# Fitting a nanobody to an inhibitor I9 domain

How can a binder cover exposed nonpolar side chains while accommodating the charges and backbone groups among them? This site on the inhibitor I9 domain-containing protein of Rhizoctonia solani poses that problem: its strands and loops mix aliphatic, aromatic and acidic residues.

Target sequence: MSESSTVPILRSPENTIPNQYLVMLKDHGDLASHLAWLQQRDSTLDGEPPKCKVIHQFEQVYKGYAAVLTKPVLEDLTKRDDVESIAEDSRPSW

Starting nanobody (VHH) sequence: QVQLQESGGGLVQPGGSLRLSCAASGDISSIIILGWYRQSPGKQRELVATIFAGGGTAHVYSVKGRFTISRENAKNAWYLQMNSLKPEDTGVYYCHALLGTYQYSWGQGTQVTVSS

The two are predicted to dock like this:
């Protein structure tokens, strides 16, 4: 039985914004240190799309951010100890 | 603008259950995250649970396994089901919405008291 601890990517059934995600940190996580890691992890190769871009940081309500993320960075985020949840950003049709 | 109103709070015995409701009005389609927070007297407000527009949920460590956030298919109401309640869960519970513009909206709060 595997006890692999990865954070699932919560999918939206409709109206997703391509490559855009909401990331929520655990209470013990440090947003500034996390974002520094994100910037360092991100990389640009010739012919590659632009690297990750943080769109908005959430400071008053919960510890997290909205960002454009590449697939490799997204995969690494699912493995981080300080991440509580990751969800596809969307324009809901409630 | 979105307006939020909590309901369903009350007095309950330890081990009991309550279901809180968050009713939303206004530009409801703009909500991308709804969260439940609680605040005990003399303590900082803490996040309890969140639900994303896509239906996924997250819960903070202290309530994991006991509380469940959900939404009704009609999309005008969200719920916090609270089971196995403890005196430590006593506080004012607020719902909170993050909009697609990344602005916030808060409810007025509903009191939950867990005591025998």
């Amino acid at each position: 039985m595997s006890e692999s601890s990865t954070v699932p990517i919560l999918r939206s059934p409709e109206n997703t914004i391509p490559n855009q995600y909401l990331v929520m940190l655990k209470d013990h996580g440090d947003l500034a240190s996390h974002l520094a890691w994100l910037q360092q992890r991100d990389s640009t190769l010739d012919g590659e799309p632009p690297k990750c871009k943080v769109i908005h940081q959430f400071e008053q309500v919960y510890k997290g951010y909205a960002a454009v993320l590449t697939k490799p960075v997204l995969e690494d985020l699912t493995k981080r100890d300080d991440v509580e949840s990751i969800a596809e950003d969307s324009r809901p049709s409630w | 603008q979105v307006q939020l109103q909590e309901s369903g709070g009350g007095l309950v015995q330890p081990g009991g259950s309550l279901r809180l409701s968050c009713a939303a009005s206004g530009d409801i389609s703009s909500i991308i995250i709804l969260g439940w927070y609680r605040q005990s007297p003399g303590k900082q407000r803490e996040l309890v649970a969140t639900i994303f527009a896509g239906g996924g949920t997250a819960h903070v460590y202290s309530v994991k396994g006991r509380f469940t956030i959900s939404r009704e298919n009609a999309k005008n109401a969200w719920y916090l089901q609270m089971n196995s309640l403890k005196p430590e869960d006593t506080g004012v519970y607020y719902c909170h919405a993050l909009l697609g513009t990344y602005q916030y909206s808060w409810g007025q709060g509903t009191q939950v008291t867990v005591s025998s």

All structures and effects of mutation described here are computed, not measured. Numbering is sequential along each chain and follows no antibody scheme. Residues belong to the binder unless marked as the target's, and the parent is the best design at each step.

## I28L, S30A, G56K and L98D

In the starting design, L98 rests against target F58, while I28, S30 and G56 graze target W94, P92 and L10, respectively. Compared with this parent, the variant is predicted to bind worse. It cannot be placed reliably on the target. A carboxylate beside a phenyl ring is a plausible cost, but no mutation is isolated.

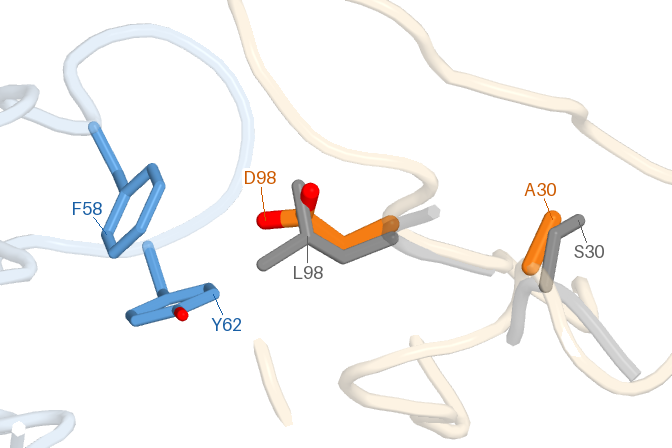
L98D and S30A, laid onto the parent's pose near target F58 and Y62, with old side chains gray, new ones orange and target residues blue. Each close-up shows one of several predicted models, with close polar atoms joined by dashes; the discussion ignores those that don't recur across predictions.

## I28A and F52M

I28 skims target W94, and F52 in CDR2 lies against target L10, L22 and A87. Judged against the parent, the pair confers diminished predicted binding. The pose is again uncertain, so contacts cannot explain the loss.

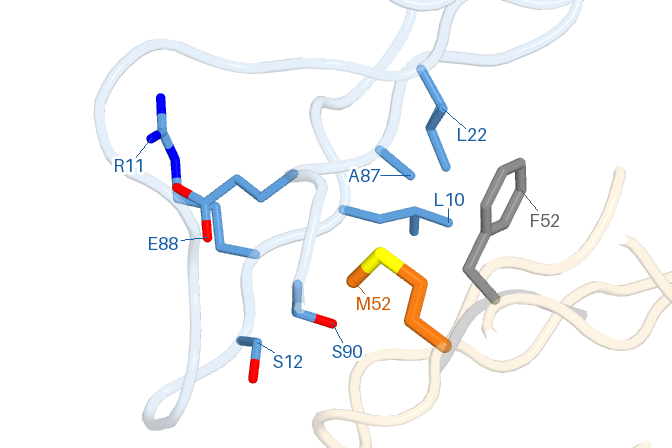
F52M near target L10, L22 and A87.

## Q103E

Q103 in CDR3 makes no lasting contact with the target. Relative to the parent, Q103E leaves the modelled association essentially unaltered. The glutamate also finds no partner, and the starting design remains the parent.

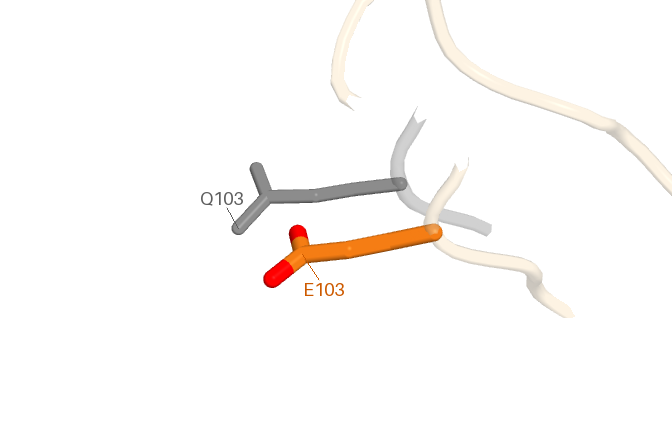
Q103E, with no target residue near enough to draw.

## Y102W

Y102 in CDR3 hydrogen-bonds to target Q20 and D89 and leans on target I55, H56, F58 and A66. Under Y102W, the interface is expected to become stronger, and this design becomes the parent.

Tryptophan keeps target H56 and A66 but gives up the hydrogen bonds. Elsewhere, L47, F52 and Y104 gain contact with target Y62, M24 and Q60, respectively, while I31 and A53 loosen from target W94. The benefit may lie in this wider resettling, since local contacts do not explain it.

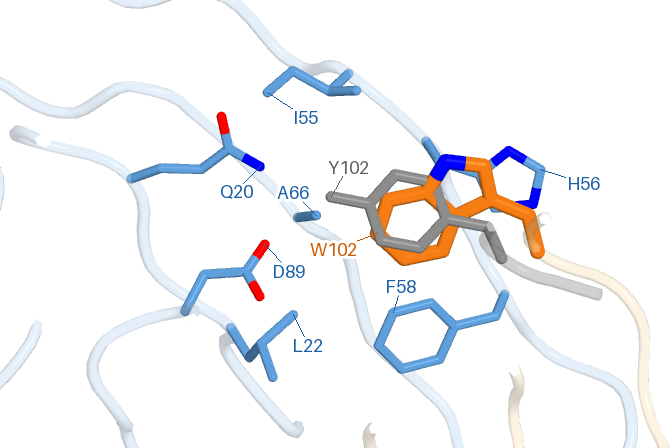
Y102W among target Q20, H56, F58, A66 and D89.

## A58H and H96T

A58 in CDR2 has no stable partner, whereas H96 in CDR3 touches target V61 and Y62. When both mutations enter the binder, predicted affinity rises, and both are kept.

H58 meets target E84 and S85, hydrogen-bonding to the glutamate's side chain and backbone. T96 keeps the old neighbors and adds a backbone hydrogen bond to target Y62. Either new polar attachment could contribute.

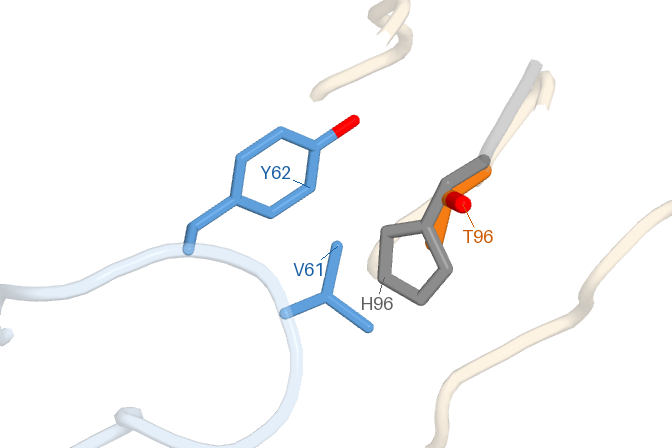
H96T beside target V61 and Y62.

## I32K

I32 in CDR1 sits against target P92. Modelled as lysine, it appears to enhance binding, and the mutation is carried forward.

K32 forms a salt bridge with target D89, hydrogen-bonds to the backbone of target S90 and lies along target L22. Lysine probably suits this boundary because its methylenes cover nonpolar surface while its amine reaches the acid.

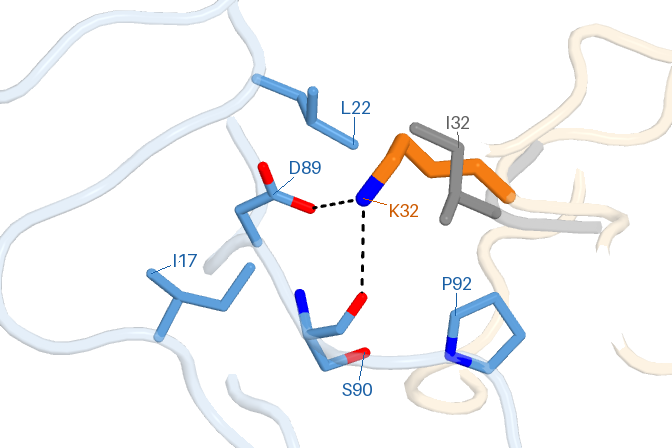
I32K near target L22, D89, S90 and P92.

## I31F, H59F, L98F and Y104S

I31 holds target W94 by packing and a backbone hydrogen bond, H59 brushes target E84, and L98 contacts target F58 and Y62. Y104 covers target Q60, V61 and Y62, bonding to the backbone of the last. The variant's computed binding is far worse than the parent's.

The pose shifts. F98 adds target L22, but F31 and F59 lack steady partners, S104 scarcely reaches target V61, and A53 and R71 lose target W94. Added aromatic bulk may displace the binder, although the responsible mutation is unresolved.

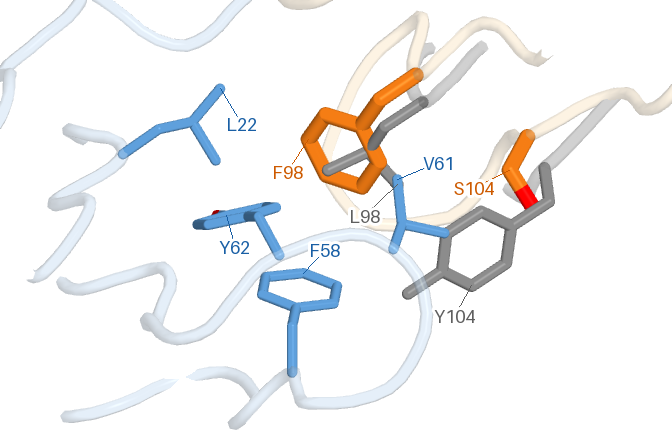
Y104S and L98F near target L22, F58, V61 and Y62, with the parent laid onto the new pose.

## T96H

T96 nestles against target V61 and Y62, bonding to the latter through backbone and side chain. Restoring histidine confers diminished predicted binding, so threonine stays.

H96 loses the backbone bond. The bonds from G35, Y37 and L47 to target Y62, V61 and D27, respectively, also disappear. This single reversion suggests that the smaller threonine lets the target loop seat closely against the binder.

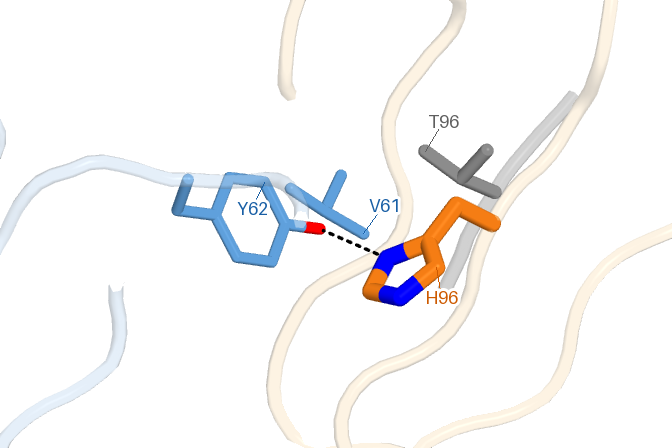
T96H beside target V61 and Y62.

## S29G

S29 in CDR1 only grazes target P92 and W94. S29G does not appreciably alter the predicted association and is not kept. Glycine is equally peripheral, suggesting that the hydroxyl contributes little.

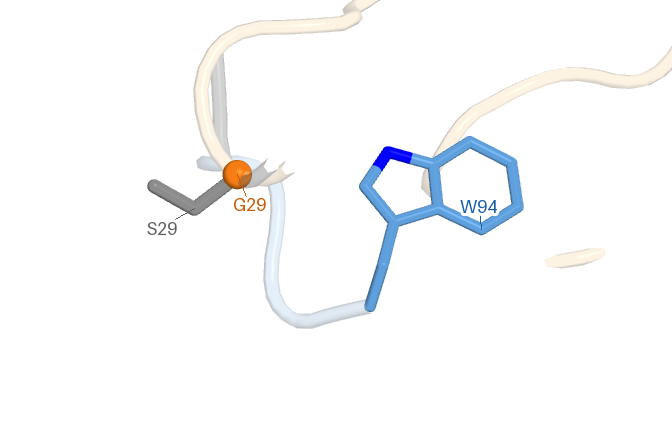
S29G near target W94.

## F52L and G56L

F52 spans target L10, L22, M24 and A87, and G56 just reaches target L10. Under these mutations, the interface is expected to become much weaker.

L52 retains only target L22, while L56 presses on target L10. K32 and I33 lose target L22, and G35 loses its bond to target Y62. Leucine in place of glycine may crowd CDR2, but its effect cannot be separated from removal of the ring.

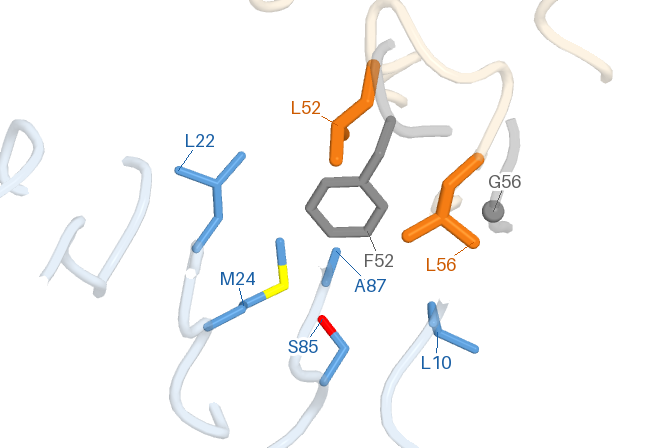
F52L and G56L near target L10, L22, M24 and A87.

## G100S

G100 in CDR3 has no persistent target contact. With serine there, predicted affinity holds, and the parent is retained. S100 is likewise unengaged, and K32 slips from target L22 without evident cost.

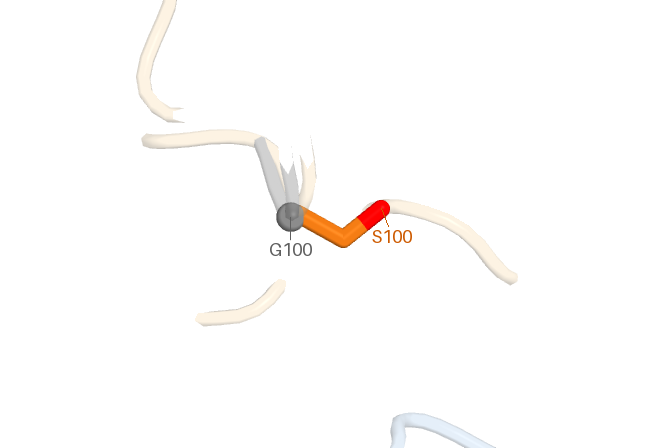
G100S, with no target residue near enough to draw.

## I28V, I51Q, W102Y and Y104S

I28 skims target W94, and I51 rests on it. W102 contacts target L22, H56, F58 and A66, while Y104 covers target Q60 through Y62. Modelled together, the mutations appear to enhance binding, and all pass into the parent.

Y102 recovers its hydrogen bonds to target Q20 and D89. Q51 withdraws, while V28, L34 and N73 close around target W94. S104 keeps only target V61, but the A97 backbone now bonds to target Y62. These gains may outweigh the losses, without showing that tyrosine itself surpasses tryptophan. Y104S is evidently tolerable in this setting.

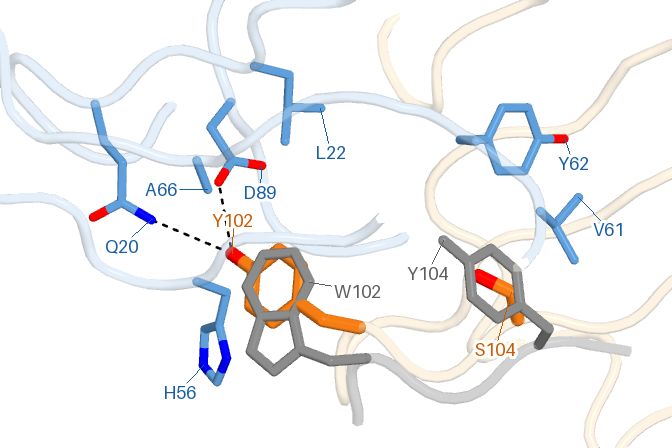
W102Y and Y104S near target Q20, H56, V61, Y62 and D89.

## L34G, F52L and A53S

L34 contacts target W94, F52 covers target L10, L22 and A87, and the A53 backbone bonds to target S93. Assessed against the parent, the variant is predicted to bind better and replaces it.

G34 makes only glancing contacts, L52 keeps target L10 and A87, and S53 settles against target S93 and W94. Y102 extends its packing to target L22 and D89. The mutations may repack this region jointly, and the contrast with the F52L and G56L pair suggests that the fit of L52 depends on its neighbors.

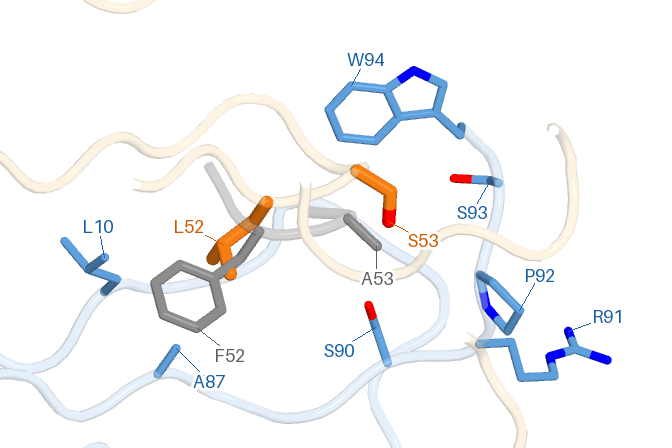
F52L and A53S near target L10, A87, S93 and W94.

## G100N

G100 now lies just within reach of target P92. G100N confers no clear change in predicted binding and is not adopted. N100 and S53 both gain target P92, but V28 loses target W94, so the effects may cancel.

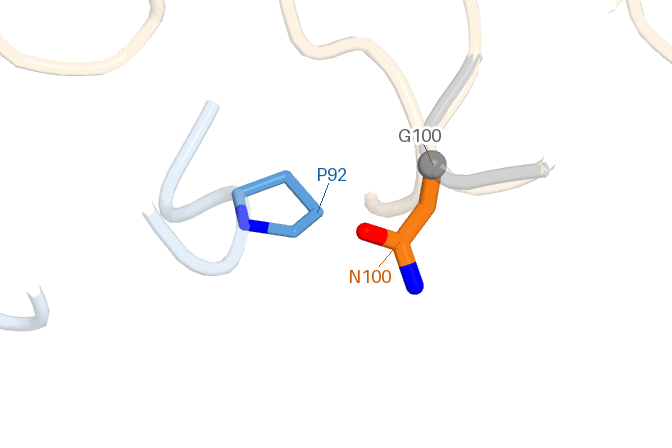
G100N beside target P92.

## Y102N

Y102 bonds to target Q20 and D89, with its ring against target L22, H56, F58 and A66. Relative to the parent, Y102N weakens the modelled association.

N102 touches only target H56 and F58, and K32 loses its bond to target S90. Asparagine is probably too short to cover the surface as either aromatic residue does, or to reach tyrosine's polar partners.

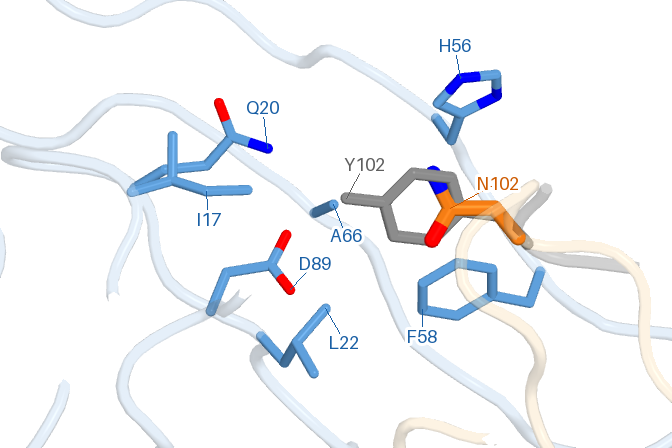
Y102N among target Q20, L22, H56, F58, A66 and D89.

## I33V, L52F, G54S and T96H

I33 contacts target L22 and Y62, L52 meets target L10 and A87, G54 brushes target P13, and T96 holds target V61 and Y62. Under these mutations, the interface is expected to become weaker, so the parent stands.

F52 adds target L22 and S54 reaches target S12, but V33 largely loses its packing. H96 keeps only a nonbonded contact with target Y62, and Y37 and R45 lose their hydrogen bonds to that loop. T96H, unfavorable alone earlier, probably contributes.

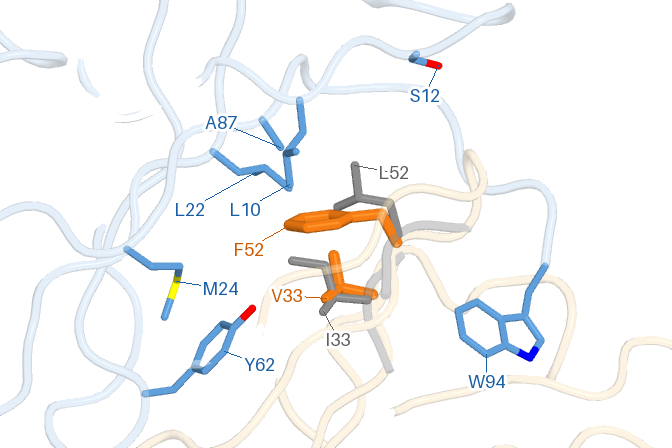
L52F and I33V near target L10, L22, Y62 and A87.

## The resulting design and the preferences of the site

The best design overall is the one made by L34G, F52L and A53S, which also inherits I28V, I32K, I51Q, A58H, H96T and Y104S. Its interface is modelled with confidence, and its predicted binding is far better than that of the starting design.

Final sequence: QVQLQESGGGLVQPGGSLRLSCAASGDVSSIKIGGWYRQSPGKQRELVATQLSGGGTHHVYSVKGRFTISRENAKNAWYLQMNSLKPEDTGVYYCTALLGTYQSSWGQGTQVTVSS

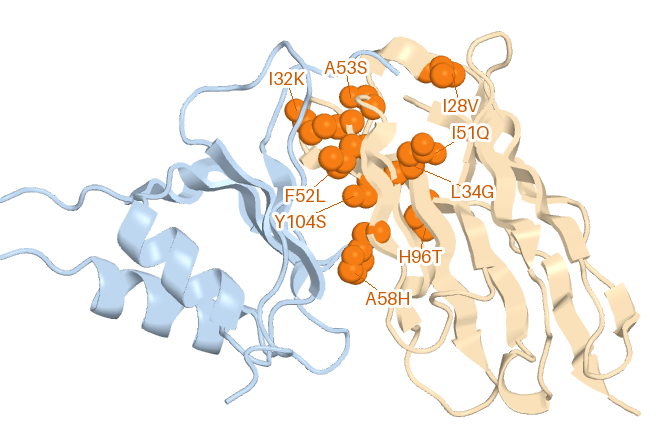
The final complex, with the target pale blue, the binder pale orange and side chains that differ from the start as orange spheres.

The predictions favor a binder that covers nonpolar surface and pairs with the polar groups at its edge. Single mutations give the firmest evidence: lysine at 32 to meet target D89, compact threonine at 96 against target V61 and Y62, and a large aromatic residue at 102 over target H56 and A66.

Contacts and grouped mutations more tentatively support hydrophobic side chains at 33, 52 and 98, and histidine at 58 beside target E84. The framework also takes part, with Y37, R45 and W106 holding target V61, and R71 and W78 joining CDR1 and S53 around target W94.

The predictions disfavor histidine at 96 and a short polar residue at 102. Aspartate at 98, large side chains at 56 and several added phenylalanines also warrant caution, although they appear only in combinations. The substitutions tried at 29, 100 and 103, on or beyond the rim of the interface, offer no predicted gain.